The target was an SseB protein N-terminal domain-containing protein from an unclassified Streptomyces.

Target sequence: MRRERELAAAAWLLVAAKDAKAARHEWATYGVALLRCGTLFSAVRMPADLVHAAADSEDREEVAHFLDVVLEGGPVIHDAGSRQFYALSPASTFRYWRIVGTECLGTDAFLGVPATDLTAPDPRCSAYWAVPMDGPGTLCVPGAVVKLVGIGRDALDRAEGEGDE

Starting minibinder sequence: NIVKIEVIVNRARGERMVFLVPEEKLDEFQELYREYQEEKREALEEFKRITRSRDDWTAEEFHAVYREYVKIIREIQKEFKEKVEEVLAQ

Folding the sequences together gives this model.
């Protein structure tokens, strides 16, 4: 059942590829494939500092557990090289997302999506799943992502305020 | 005969507990495992209830609730492991 869900999640993601066969090859060769946003999913981009502040930790395993719990199993990509996290969210999120310090990637954007079994840093690429997709079409609830961002913003704002004093 | 059983502790991290369970003890193991899963489900549901009850969390307040949840989950895991070890020692 878990392997079955994992295979189904990969198949679902490949629907967002321009060419599914090419994307599978990219996953096998490079660990990451470019997938189109805006139709099947959008991606909320959050600076790593924001996510780490929300989790009160920079430890990869602690952050992963925190995200899994708070986003209720919703999938999250961490690109350590660019220091960004991406919460895969419903495609419609792009139309109304308006939170400063974050960006929602939707129509006309592409996202480097790691192979579904790449759940830790890998020499081939800087991106991996901090929280894997738990079945085909499983996405973050936008309200949970809003809460995550709000907690992180509050933590960062308090740190800045204390520094001014 | 010995059955190797892997129990997933943290899906996101791939953390697992591994047990070597004699076939004659599988029913006892399954009962402990069911109880463990139910306790974790209840703890998570309580965390969700608390964090959904308001929208005006400070980071400090939210971190405290989250840390208590983590503590509860670790206690449940520890108790499950100890109970399984007691069954296996018999």
């Amino acid at each position: 059942m878990r392997r079955e869900r994992e295979l189904a999640a990969a198949a679902w993601l490949l629907v967002a590829a321009k060419d599914a066969k090419a994307a599978r090859h990219e996953w096998a060769t490079y660990g990451v494939a470019l997938l189109r946003c805006g139709t099947l999913f959008s991606a909320v981009r959050m600076p790593a500092d924001l996510v780490h502040a929300a989790a009160d930790s920079e430890d990869r395993e602690e952050v992963a557990h925190f995200l899994d719990v708070v986003l209720e199993g919703g999938p999250v990509i961490h690109d350590a090289g660019s220091r960004q996290f991406y919460a895969l969210s419903p495609a419609s999120t792009f139309r109304y997302w308006r939170i400063v310090g974050t960006e929602c990637l939707g129509t006309d954007a592409f996202l480097g999506v790691p192979a579904t079994d790449l759940t830790a840093p890998d020499p081939r690429c800087s991106a991996y799943w901090a929280v894997p997709m738990d079945g085909p079409g499983t996405l973050c609830v936008p309200g949970a992502v809003v809460k995550l961002v709000g907690i992180g913003r509050d933590a960062l704002d308090r740190a800045e305020g204390e520094g001014d004093e | 005969n010995i059955v190797k059983i892997e129990v997933i502790v943290n899906r996101a991290r791939g953390e697992r507990m591994v047990f070597l369970v004699p076939e004659e003890k599988l029913d006892e193991f399954q009962e402990l495992y069911r109880e463990y899963q139910e306790e974790k489900r209840e703890a998570l549901e309580e965390f969700k209830r608390i964090t959904r009850s308001r929208d005006d969390w400070t980071a400090e307040e939210f971190h405290a609730v989250y840390r208590e949840y983590v503590k509860i989950i670790r206690e449940i895991q520890k108790e499950f492991k100890e109970k399984v070890e007691e069954v296996l020692a018999q």

All structures and binding changes described here were computed, not observed experimentally.

Trial 1 made Y69N in the binder's second helix, where Tyr69 packed against target Val69. For this variant, predicted binding deteriorated sharply. No reliable pose emerged; a small, polar asparagine probably covered the hydrophobic valine less well than an aromatic ring.

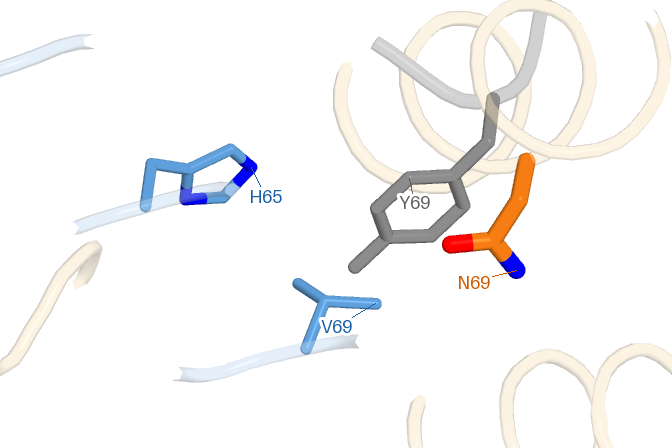
Y69N near target His65 and Val69, with the old side chain gray, the new one orange and target residues blue. Dashes in these pictures mark polar contacts in a single prediction; only those that persist from model to model count as bonds in the text.

Trial 2 made I8V in the first strand, where Ile8 had no persistent target contact. The computed verdict for binding was essentially no change. Val8 also made none, consistent with a conservative edit outside the main interface.

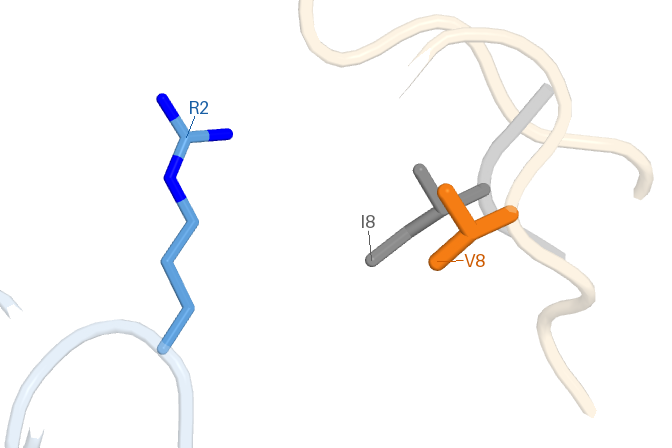
I8V with target Arg2.

Trial 3 made E60R in the second helix, where Glu60 grazed target Arg158. Recognition of the target was predicted to continue largely unaltered. Arg60 grazed the same residue, apparently too loosely for the charge reversal to matter.

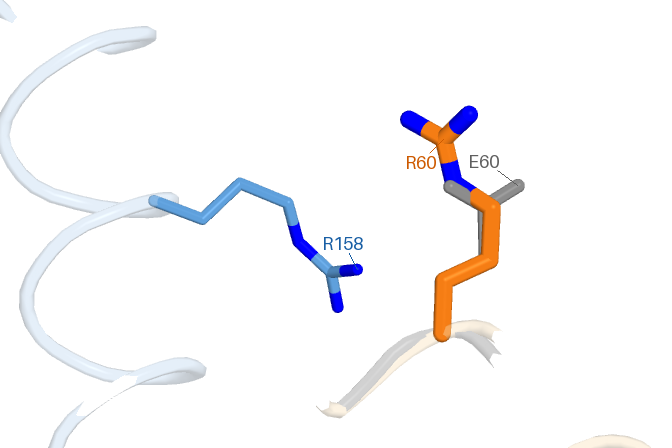
E60R with target Arg158.

Trial 4 made A59L in the second helix. Ala59 packed against target Asp154 and Ala155 and formed a backbone hydrogen bond with Asp154. Once edited, the design became a far weaker binder in the prediction. It could not be placed reliably, suggesting that this close approach to a target helix left no room for leucine.

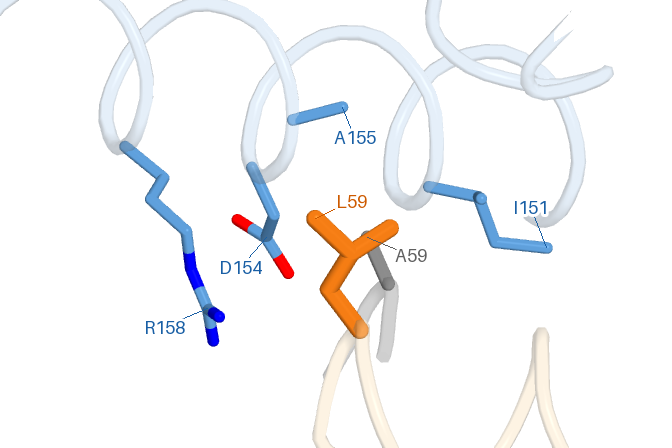
A59L with target Ile151, Asp154, Ala155 and Arg158.

Trial 5 made R13M in the loop following the first strand, where Arg13 packed against target Glu61 and formed a salt bridge with it. Predicted affinity improved, and the variant became the current lead. Met13 lay against target Arg60, Glu61 and Ala64. Binder Ala12 gained packing on target Val131, although binder Glu15 came near the like-charged Glu61. Broader nonpolar contact probably outweighed the lost salt bridge.

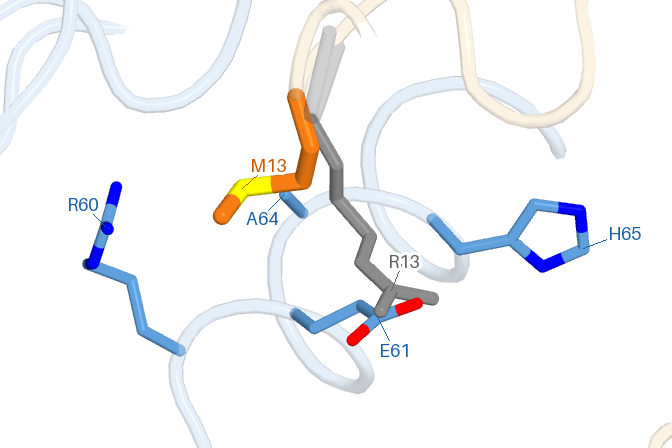
R13M with target Arg60, Glu61, Ala64 and His65.

Trial 6 made K40R/H63R/Y69H. Lys40, in the first helix, had no lasting target contact. His63, in the second, hydrogen-bonded to the backbone of target Ala53 and Ala54 and packed against Asp56, while Tyr69 rested on target Val69. Predicted binding fell far below that of the current lead. The pose shifted, moving binder Arg16 away from target Arg2. Arg40 made no stable contact, His69 still packed on Val69, and Arg63 kept the Ala53 and Asp56 contacts but lost the Ala54 bond. Arginine may have fitted that backbone poorly, but no edit was isolated.

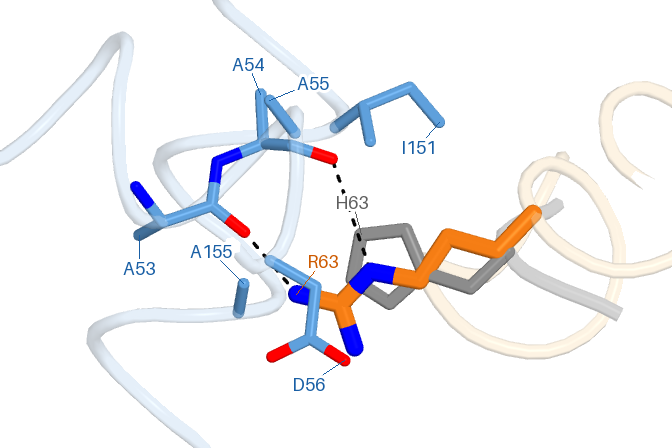
H63R with target Ala53 to Asp56, Ile151 and Ala155.

Trial 7 made M13S/F62W/V70H. Met13 packed against target Arg60, Glu61 and Ala64. In the second helix, Phe62 sat against target Phe66, Val70 and Ile151, and the binder's own Val70 brushed target His65. The computed verdict was severe impairment. With no dependable pose, the cause remained uncertain: serine may have forfeited the loop's packing, or tryptophan may have overfilled the hydrophobic site.

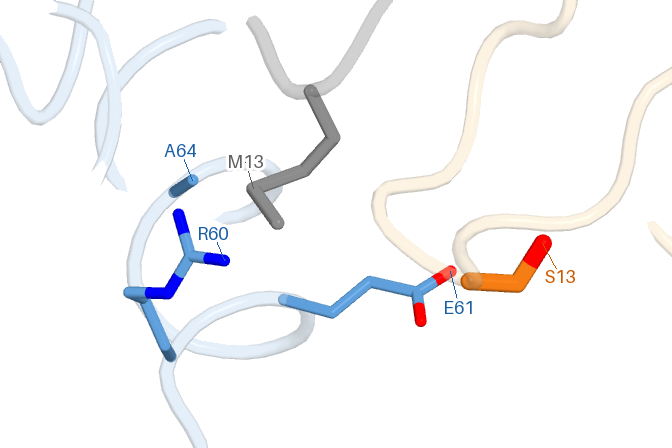
M13S with target Arg60, Glu61 and Ala64, the variant superimposed on the earlier design's pose.

Trial 8 made I2V/T51V/Y69H. Ile2, in the first strand, had no regular target contact; Thr51, in the first helix, formed a backbone hydrogen bond with target Lys147; and Tyr69 packed on target Val69. Recognition was predicted to deteriorate. Val2 remained out of contact, and Val51 kept the bond while adding packing on Lys147, but His69 only skimmed Val69. Poorer coverage of that valine was a plausible, though unisolated, cause.

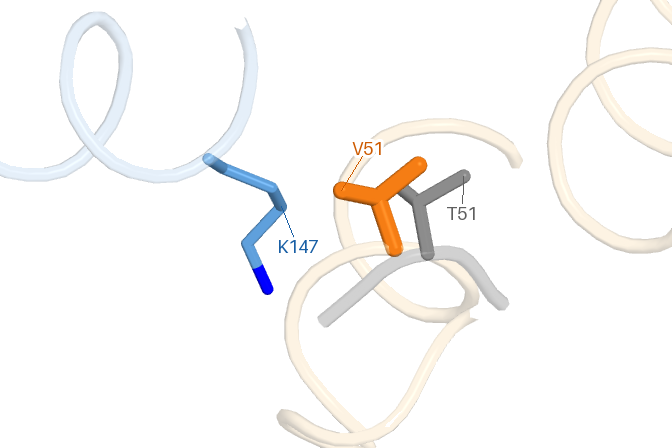
T51V with target Lys147.

Trial 9 made L44E/A59D/F62M. Leu44, in the first helix, lightly touched target Val69, Ala59 sat against target Asp154 and Ala155, and Phe62 occupied the site formed by target Phe66, Val70 and Ile151. The design became a much weaker binder in the prediction. No credible pose was found. Asp59 would have brought bulk and like charge to Asp154, Glu44 a charge near a hydrophobic residue, and Met62 the loss of an aromatic ring; any could have contributed.

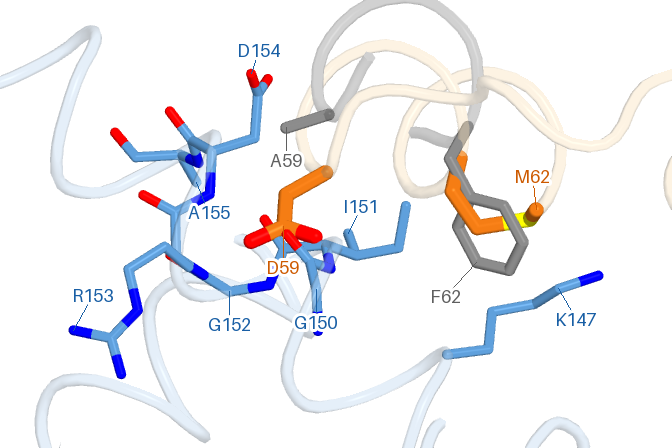
F62M and A59D with target Lys147 and Gly150 to Ala155, the variant superimposed on the earlier design's pose.

Trial 10 made I8V/R16D/F47W. In the current lead, Ile8 grazed target Arg2, and Arg16, in the second strand, lay near that same positive residue. Phe47, in the first helix, packed on target Val69. Predicted affinity rose, and this variant became the current lead, with R13M retained. Asp16 formed a salt bridge with Arg2, Trp47 kept the Val69 packing, Val8 had no steady contact, and binder Phe62 gained packing on target Lys147. Turning repulsion into attraction was a likely benefit, but it could not be separated from the larger ring at position 47. I8V alone had earlier made little difference.

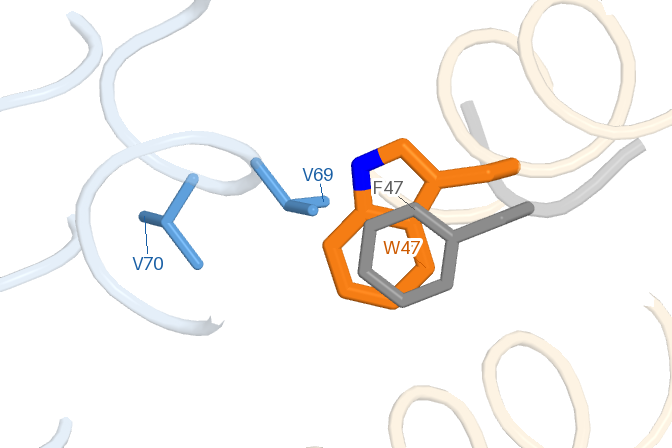
F47W with target Val69 and Val70.

Trial 11 made A59V at the alanine that packed against target Asp154 and Ala155. For this variant, predicted binding deteriorated greatly. Val59 kept the packing but lost the backbone hydrogen bond with Asp154. Binder His63 also lost its bond to target Ala53, and binder Asn10 its packing on target His65. Even a small branched side chain seemed to hold the helices apart.

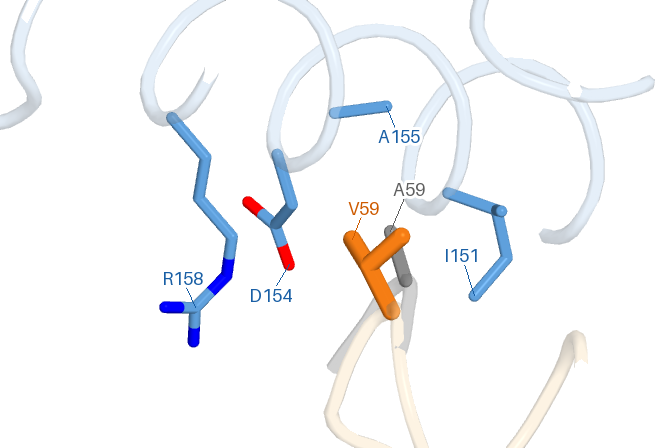
A59V with target Ile151, Asp154, Ala155 and Arg158.

Trial 12 made E15A/A59V/Y69N. Glu15, in the second strand, lay against the like-charged target Glu61, while Ala59 contacted target Asp154 and Ala155, and Tyr69 target Val69. The computed verdict was a large impairment. Ala15 no longer met Glu61, Asn69 scarcely reached Val69, and the hydrogen bonds from position 59 to Asp154 and from binder His63 to target Ala53 were lost. Binder Trp47 gained a bond to the target Val69 backbone and packing on target Val70, and binder Lys48 packed on target Glu72. Neither these gains nor any relief of repulsion appeared to offset A59V and Y69N, each unfavorable alone in earlier predictions.

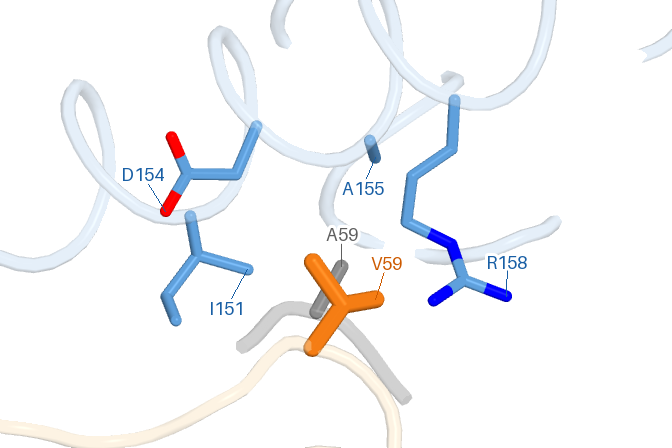
A59V, from the E15A/A59V/Y69N variant, with target Ile151, Asp154, Ala155 and Arg158.

Trial 13 made Y69N alone in the current lead, where Tyr69 still packed on target Val69. Recognition was predicted to deteriorate, though less steeply than in trial 1. Asn69 made only glancing contact with the valine, and binder Asn10 and His63 lost their respective contacts with target His65 and Ala53. The tyrosine therefore probably helped to seat the wider interface.

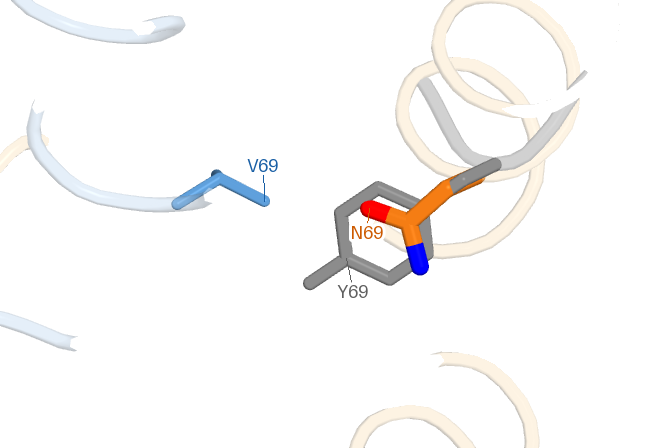
Y69N with target Val69.

Trial 14 made R52H in the first helix, where Arg52 formed a salt bridge with target Glu72. The design became neither a clearly tighter nor a clearly weaker binder in the prediction. His52 hydrogen-bonded to Glu72, suggesting that a polar partner sufficed. The edit was not retained.

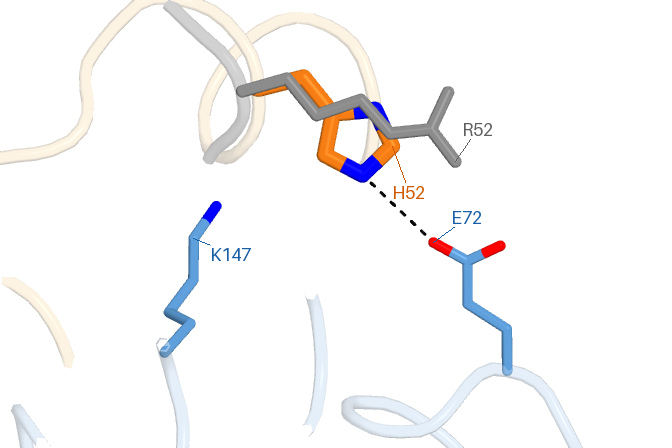
R52H with target Glu72 and Lys147.

Trial 15 made L44M in the first helix, where Leu44 had no consistent target contact in the current lead. Predicted affinity was about the same. Met44 only brushed target Val69, probably too lightly to help, and was not carried forward.

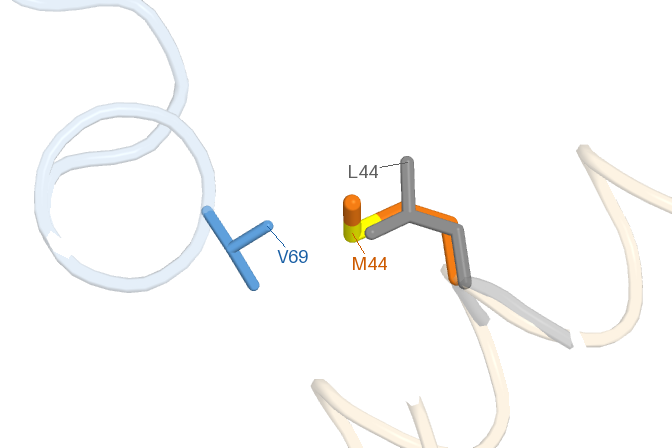
L44M with target Val69.

Trial 16 made W57F/A59V/Y69N. Trp57, in the loop between the helices, grazed target Lys147 and Ile151; Ala59 lay against target Asp154 and Ala155; and Tyr69 covered target Val69. Predicted binding deteriorated steeply. Phe57 grazed only Ile151, Asn69 hardly touched Val69, and Val59 added packing on target Arg158 but lost the Asp154 bond. Binder Trp47 and Lys48 gained packing on target Val70 and Glu72, respectively, whereas binder Asn10 and Tyr66 lost interactions with target His65, and binder His63 its bond to target Ala53. A59V and Y69N could plausibly account for the decline, leaving the effect of W57F unresolved.

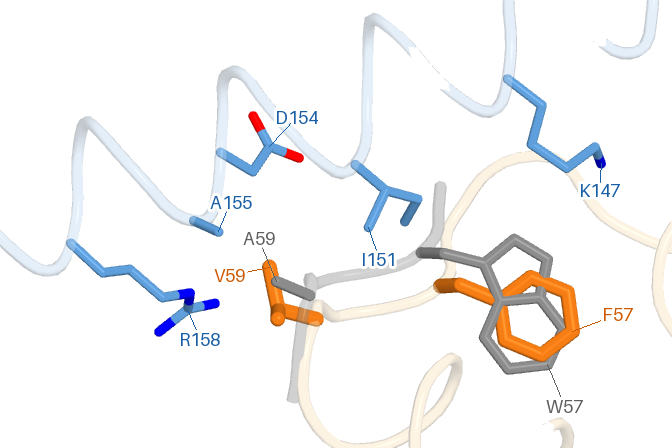
A59V and W57F with target Lys147, Ile151, Asp154, Ala155 and Arg158.

The best design overall came from trial 10 and carried I8V/R13M/R16D/F47W. It was predicted to bind far better than the starting design, with a confidently modelled interface.

Final sequence: NIVKIEVVVNRAMGEDMVFLVPEEKLDEFQELYREYQEEKREALEEWKRITRSRDDWTAEEFHAVYREYVKIIREIQKEFKEKVEEVLAQ

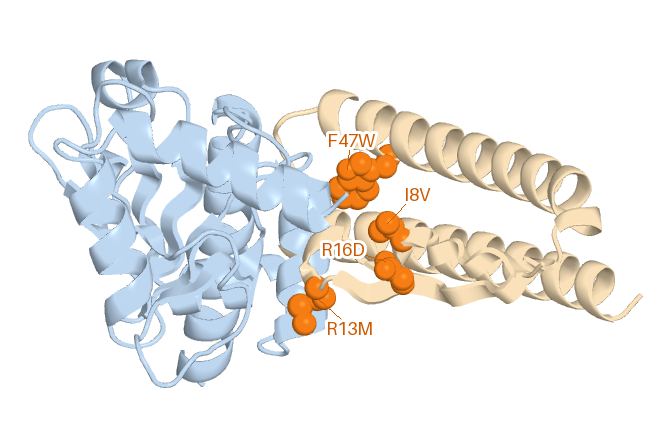
The whole final complex, with the target pale blue, the binder pale orange and side chains differing from the start as orange spheres.

The predictions favored aromatic coverage of the target's hydrophobic patch, with binder Trp47, Tyr66 and Tyr69 on target Val69 and binder Phe62 against target Phe66, Val70 and Ile151. Around it, they favored a small alanine at binder position 59 beside target Asp154, methionine at 13 along target Arg60, Glu61 and Ala64 and, within a combined edit, aspartate at 16 opposite target Arg2. The best design also kept His63 bonded to the target Ala53 and Ala54 backbone, and salt bridges from Arg11 to target Asp68 and Asp134 and from Arg67 to target Asp56, although none of these was tested alone. Binder positions 8, 44, 52 and 60 tolerated the single edits tried. The clearest things to avoid were a side chain larger than alanine at 59 and a small polar one at 69; replacements of Phe62 or His63 were also disfavored, but were seen only alongside other edits.